# An antibody Fv against a bacterial ArsR family regulator

The surface this antibody covers is mostly helical, with a mix of charged, polar and hydrophobic side chains bordered by short strands and loops. It belongs to a bacterial DNA-binding transcriptional regulator of the ArsR family.

Target sequence: MSAEKYKDSAAVFRAFSDVKRIHIIGMLRRGERCACEILAELEISQPTLSHHMKILCDSGIVLPRKEGKWTHYSISPEGVRHAGNLLKELTDKDA

Starting Fv: VH: EVQLVQSGAEVKKPGASVKVSCKASGYTYKYNFFYWVRQAPGQGLEWIGEIDTSNSIPNFNEKFKSRATLTVDTSTSTAYLELSSLRSEDTAVYYCARMTQEYYWGQGTLVTVSS VL: DIQMTQSPSSLSASVGDRVTITCKASQNIYNNVAWFQQKPGKAPKGLIRSASILLSGVPSRFSGSGSGTDFTLTISSLQPEDFATYYCQQLDSDGLTFGQGTKVEIK

Structure prediction before any mutation:
Amino acid sequence: MSAEKYKDSAAVFRAFSDVKRIHIIGMLRRGERCACEILAELEISQPTLSHHMKILCDSGIVLPRKEGKWTHYSISPEGVRHAGNLLKELTDKDA
Amino acid sequence: EVQLVQSGAEVKKPGASVKVSCKASGYTYKYNFFYWVRQAPGQGLEWIGEIDTSNSIPNFNEKFKSRATLTVDTSTSTAYLELSSLRSEDTAVYYCARMTQEYYWGQGTLVTVSS
Amino acid sequence: DIQMTQSPSSLSASVGDRVTITCKASQNIYNNVAWFQQKPGKAPKGLIRSASILLSGVPSRFSGSGSGTDFTLTISSLQPEDFATYYCQQLDSDGLTFGQGTKVEIK
Repeated sequence: MSAEKYKDSAAVFRAFSDVKRIHIIGMLRRGERCACEILAELEISQPTLSHHMKILCDSGIVLPRKEGKWTHYSISPEGVRHAGNLLKELTDKDA
Repeated sequence: EVQLVQSGAEVKKPGASVKVSCKASGYTYKYNFFYWVRQAPGQGLEWIGEIDTSNSIPNFNEKFKSRATLTVDTSTSTAYLELSSLRSEDTAVYYCARMTQEYYWGQGTLVTVSS
Repeated sequence: DIQMTQSPSSLSASVGDRVTITCKASQNIYNNVAWFQQKPGKAPKGLIRSASILLSGVPSRFSGSGSGTDFTLTISSLQPEDFATYYCQQLDSDGLTFGQGTKVEIK
């Protein structure tokens, strides 16, 4: 396994390595949410939210959608399936 | 600007195999799947399977799992569906698609299975 | 496997009519529903993803709603180019399932 593949794999699981990001994922399970809704529930600063959303989007777990000047976020079914397959691949006893 | 261009129509005899190609061009997301769907004449859409372009891991509709092979060539951005042990009921238009933020479909490939 | 049941199987409507098509999932799929339009001899065209998000280039007369198991596609004022077959589709961790389709015909 190449160093680049390890780095890509780590980026996927970074989505789940923080309590705030897990909370955000939980919010998005029920449907698409705007940044304003997420800010209101988590009571964090906008720069802090932007940091978390970048990590979530870079992982592939969350997809951004711009609508005018607003960003909306949703769970990526493709990203979730990729992460699940990756977990199995990385921990497979026969690998 | 995203396009999916599929290989041409095929005529096969029962028991043969067919391999359909789907070449993608334009922008795509990092974790992106090719989906394969077919439509028999006068019928609805039927999912065959999908392949993750980042690791070439396929997932199949159980109906096709024993006869279908999905591959991707990342250097040419081309996905392939191979379906073996063809029967007359496999006569259909076969589509590839990408479905992340925007949805793109190939033009379809007619596969006719007749004796 | 998740079953997607559309209704009606067909309908007749006039230009300007409000058209509603429903789709019911056999289990909770949250908002993981897409809607497609297909004309004879053509590939399907995406309309809506995630139950309510309009895809690029899709006219605003199309809208989607619902969550859980019950989903609706609405065309607020039917146009001549909207006579087609419409499919709902789920995309979940287990794969894809399509509804049977709803044919919208000219009255």

Every structure and binding effect here is computed, and none has been measured. Antibody residues carry H: or L: for the heavy or light chain, target residues have no prefix, and numbering runs sequentially along each chain. Each trial is built on, and compared with, the best design so far: the current lead.

## The helix face and its light-chain border

Trial 1 combines H:D52F, L:Y30L and L:I53L, and the modelled interaction gets much weaker. H:D52, in CDR-H2, starts out hydrogen-bonded to H82, while L:Y30 grazes R29 and L:I53 rests against E32 and R65. Phenylalanine cannot keep that hydrogen bond, but the variant has no reliable pose and no single swap can be blamed.

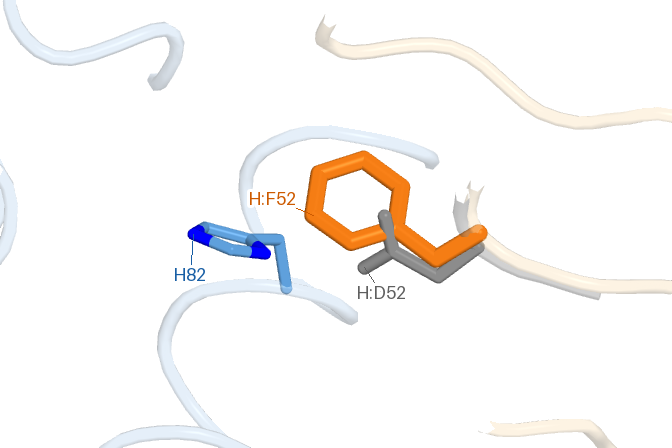
H:D52F beside H82, overlaid on the earlier pose, with the old side chain gray, the new one orange and the target blue. These views use one predicted model apiece and draw its polar contacts as dashes; some don't hold up in repeat predictions, and the text doesn't count them.

In trial 2, H:F33D, H:D52E and L:S93R are predicted to impair binding severely. H:F33, in CDR-H1, lies against E78 and R81, and L:S93 just reaches R81. The new placement is uncertain, but an aspartate near E78 and an arginine near R81 could both meet repulsion, and the longer glutamate may miss H82.

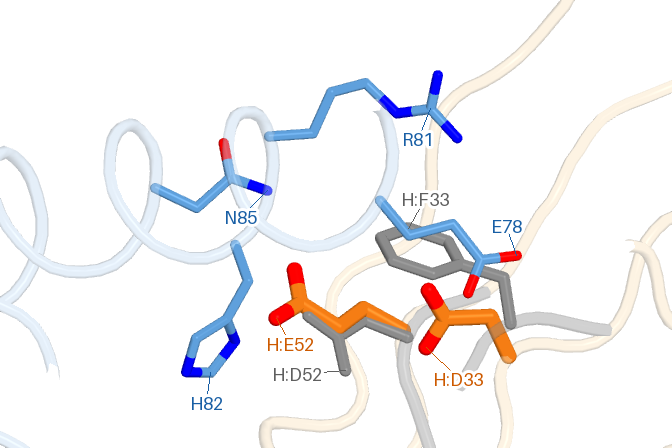
H:F33D and H:D52E overlaid on the earlier pose, with E78, R81, H82 and N85.

Trial 3 makes L:I53N alone, and the predicted effect is negative. This CDR-L2 isoleucine probably covers the aliphatic parts of E32 and R65, which a polar amide would do less well. The model cannot place the asparagine securely.

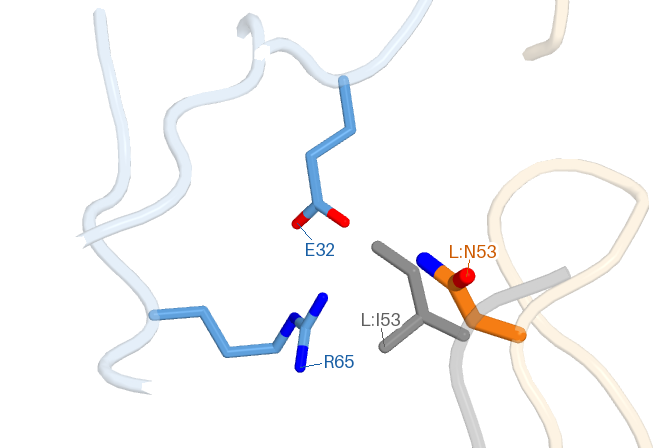
L:I53N with E32 and R65.

## CDR-H1 against E78 and R81

Trial 4 brings H:N32E, H:F33W and L:R49L, which together are expected to reduce affinity sharply. H:N32 sits at the edge of E78, so glutamate there risks repulsion, and tryptophan enlarges the ring against E78 and R81. Removing the framework charge of L:R49 from beside R65 looks sensible, but any benefit is hidden in a variant with no dependable pose.

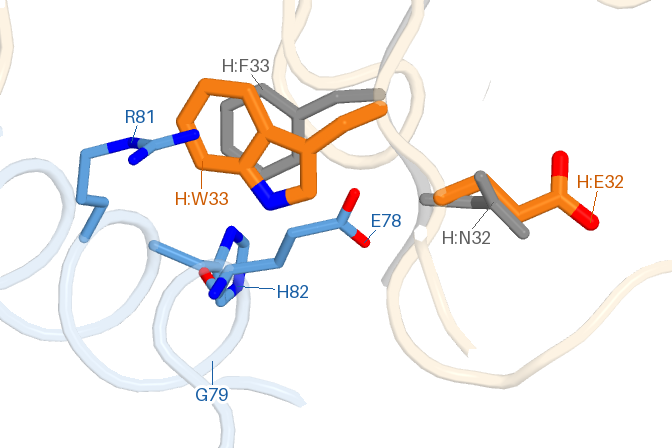
H:F33W and H:N32E superposed on the earlier pose, near E78, G79, R81 and H82.

With only H:F33Y, trial 5 is predicted to bind far more weakly. One added hydroxyl turns defined packing on E78 and R81 into an uncertain pose. I suspect the site has no room or partner for it.

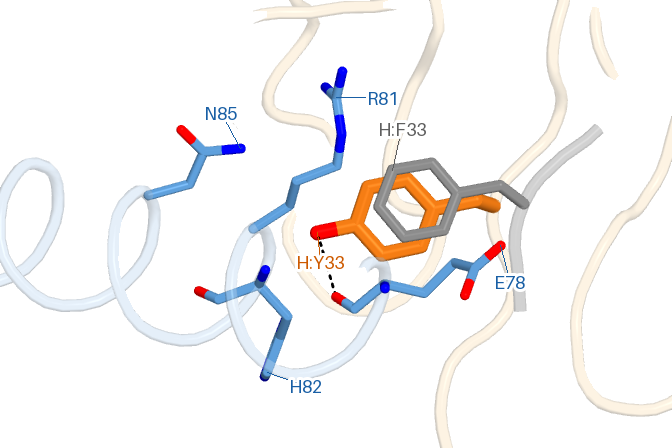
H:F33Y among E78, R81, H82 and N85.

H:F33R, in trial 6, has a strongly negative predicted effect. Arginine could in principle pair with E78, but it gives up the phenyl ring and brings positive charge toward R81. No trustworthy arrangement emerges.

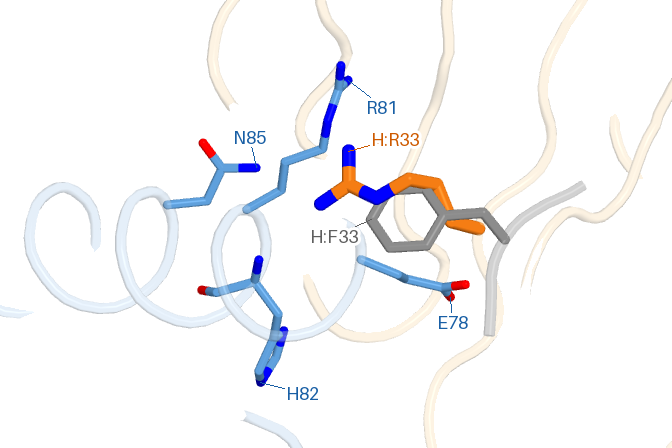
H:F33R with E78, R81, H82 and N85.

Trial 7 isolates H:F33W, and the modelled interaction becomes much weaker. The pose is again unresolved, so aromatic character alone seems insufficient, perhaps because indole is too bulky for the space beside E78 and R81. The starting design remains the current lead.

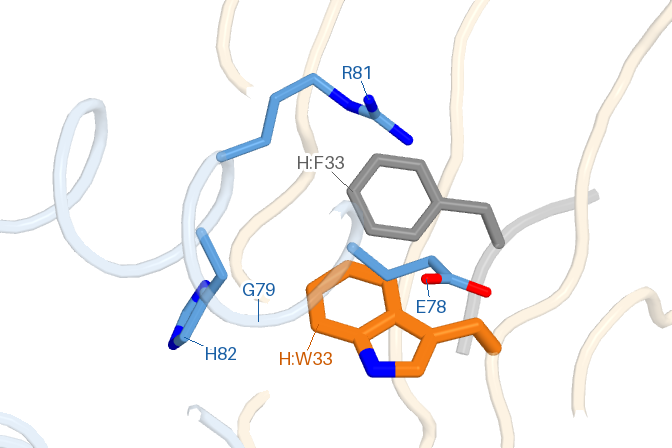
H:F33W beside E78, G79, R81 and H82.

## CDR-H1 and CDR-H2 along the helix

Trial 8 combines H:N32R, H:N55L and H:I57K and is predicted to improve binding. Both asparagines make only marginal contact before the swaps. H:R32 now lies against E78 and H82, hydrogen-bonds to H82 and the S59 backbone, and bonds to E78 through its own backbone. H:L55 settles against H82, N85, L86 and E89, a patch where L86 offers a hydrophobic partner. H:K57 keeps the isoleucine's contact with N85.

Nearby, H:F33 and H:D52 gain packing on H82. H:S54 loses its bond to H82, and H:Y35 and H:T100 stop packing on E78 and L63, respectively. The arginine and leucine plausibly supply the gain, though neither is tested alone. All three swaps enter the current lead.

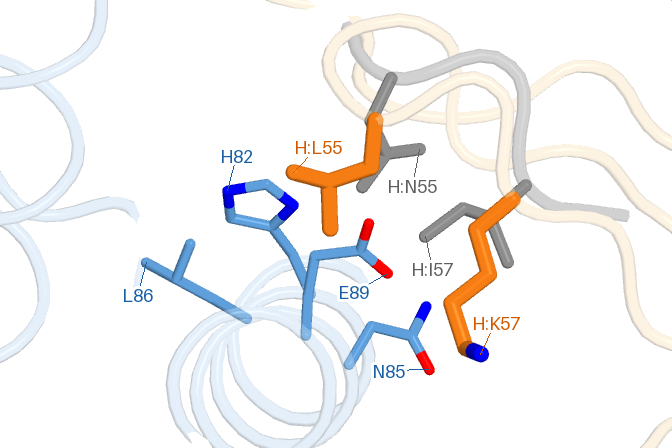
H:N55L and H:I57K with H82, N85, L86 and E89.

For trial 9, with H:L55R, L:Y30F and L:R49H, the predicted effect is strongly negative. Arginine puts a charge on the leucine's patch, and phenylalanine lacks the hydroxyl of L:Y30, which in this lead touches and hydrogen-bonds to R29. L:R49 only brushes L63 and S74 beforehand. The variant's pose is unreliable, and the three effects cannot be separated.

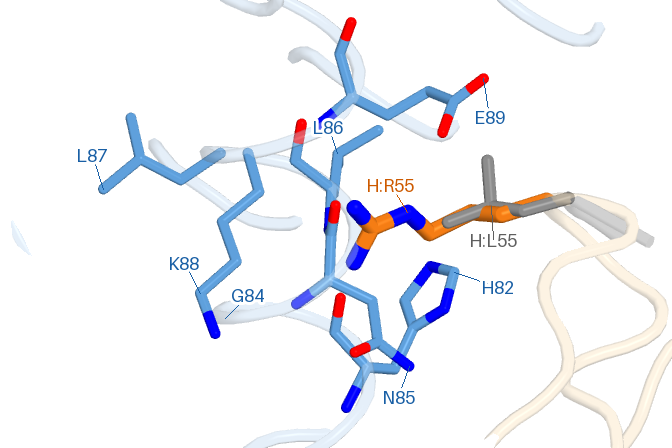
H:L55R overlaid on the earlier pose, with target residues including H82, N85, L86 and E89.

Trial 10, H:F33V, is expected to reduce affinity. The phenylalanine spans E78, R81 and H82, whereas valine reaches only E78. H:E50 gains packing on R81 and H:S56 gains hydrogen bonds to E89, but these apparently do not repay the loss of the ring.

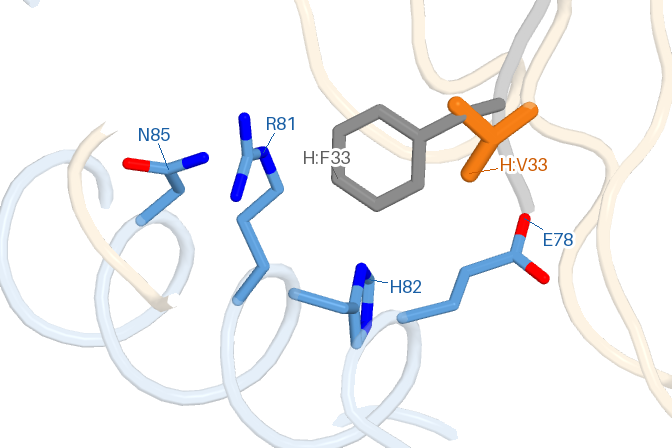
H:F33V facing E78, R81, H82 and N85.

H:E50Y in trial 11 is predicted to impair binding greatly. The CDR-H2 glutamate forms a salt bridge with R81. Tyrosine still hydrogen-bonds to that arginine and lies against it, and H:S54 regains its bond to H82, so the missing negative charge is the likely cost.

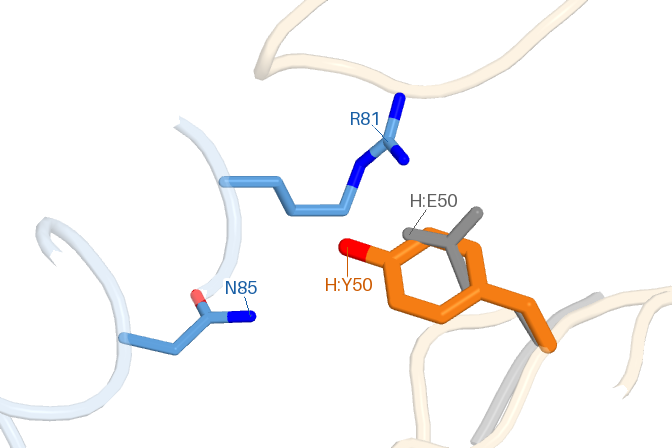
H:E50Y with R81 and N85.

## The CDR3 loops around S76 and R81

Trial 12 makes H:T100N, and the modelled interaction gets much stronger. The CDR-H3 threonine only skims L63, S76 and E78. Asparagine packs against L63 and E78 and hydrogen-bonds to S76, in the loop just before the helix. Its amide extends farther than the threonine hydroxyl, which probably closes the gap.

H:Y35 also gains a hydrogen bond to R81, while the L:D92 backbone loses its bond to R81 and H:Q101 comes away from L63. The swap is carried forward.

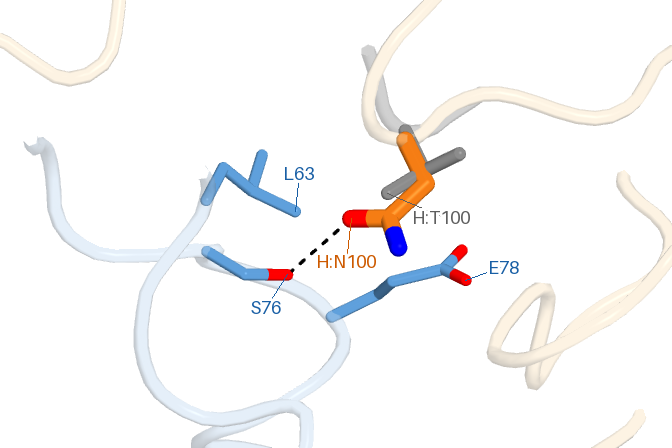
H:T100N with L63, S76 and E78.

L:S93G, in trial 13, leaves predicted binding about unchanged. The CDR-L3 serine hardly touches R81, whereas the backbones of L:G93 and L:G95 both hydrogen-bond to it. H:Y35 loses its bond to R81, so the arginine may simply be trading partners. The current lead keeps serine.

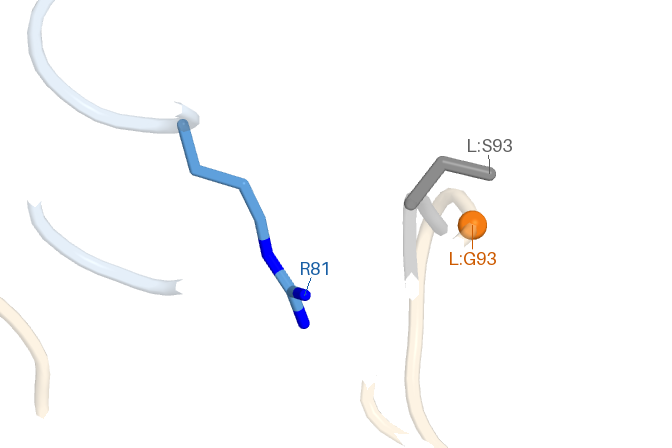
L:S93G beside R81.

## The heavy-chain loops at both ends of the helix

With H:S54G, H:L55F and H:N100V, trial 14 is predicted to bind much more weakly. H:G54 loses the serine's backbone hydrogen bond to K5, while H:F55 keeps the leucine's partners and adds K5. H:V100 cannot make the side-chain bond to S76 and scarcely meets L63 and E78.

H:Q101 returns to L63, but three other links go: H:R32 to the S59 backbone, H:K57 to N85, and L:R49 to S74. Valine's resemblance to the earlier threonine makes it a suspect, although the damage may be shared. None of these swaps is kept.

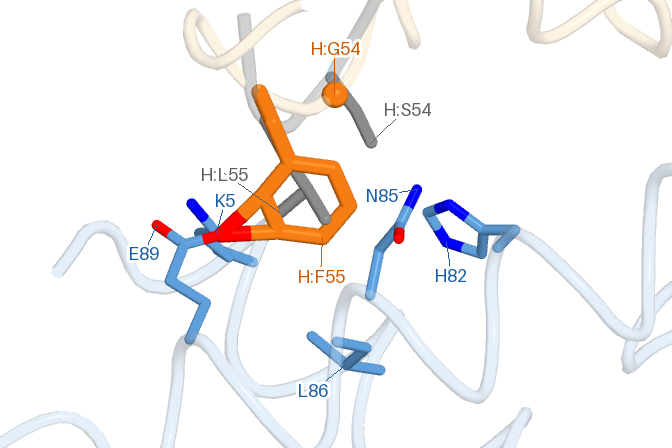
H:L55F and H:S54G with K5, H82, N85, L86 and E89.

## CDR-L1 near R29

Trial 15 makes L:Y30G, which is expected to enhance affinity. In the current lead the tyrosine only grazes R29, and glycine makes no persistent target contact, so the contacts do not explain the gain. The variant becomes the current lead.

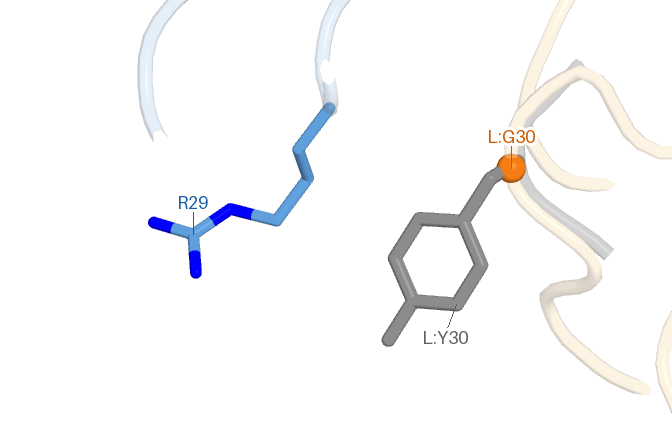
L:Y30G near R29.

## The interface as a whole

The best design overall carries H:N32R, H:N55L, H:I57K, H:T100N and L:Y30G. It is predicted to bind far more tightly than the start, and its interface is modelled with confidence.

Final Fv: VH: EVQLVQSGAEVKKPGASVKVSCKASGYTYKYRFFYWVRQAPGQGLEWIGEIDTSLSKPNFNEKFKSRATLTVDTSTSTAYLELSSLRSEDTAVYYCARMNQEYYWGQGTLVTVSS VL: DIQMTQSPSSLSASVGDRVTITCKASQNIGNNVAWFQQKPGKAPKGLIRSASILLSGVPSRFSGSGSGTDFTLTISSLQPEDFATYYCQQLDSDGLTFGQGTKVEIK

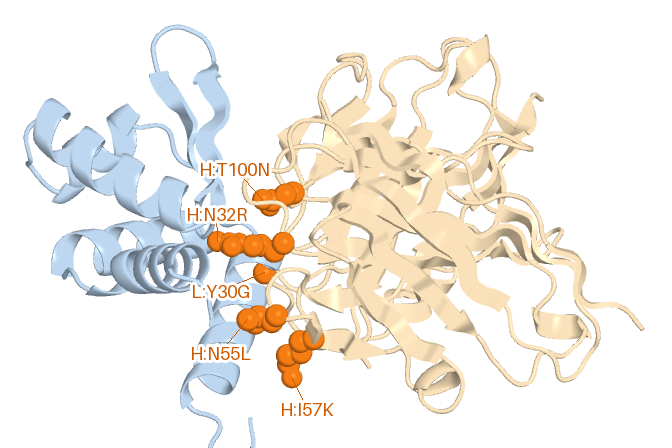
The final complex, with the target pale blue, the antibody pale orange and the side chains that differ from the start as orange spheres.

The predictions favor a binder that grips the helix at E78, R81 and H82, mainly through the heavy chain. The clearest preferences come from single swaps: a plain phenyl ring at H:33, a carboxylate at H:50 to pair with R81, and an amide at H:100 that reaches S76.

Support is less direct for arginine at H:32, which also forms a salt bridge with D8 in the final model, leucine at H:55 against L86, and aspartate at H:52 bonding to H82 and N85, since these positions only change in combination. On the light chain, the models prefer isoleucine to asparagine at L:53 and glycine to tyrosine at L:30.

They argue against enlarging, shrinking or adding polarity to H:F33, against trading the R81 salt bridge for a neutral contact, and against short, branched side chains at H:100.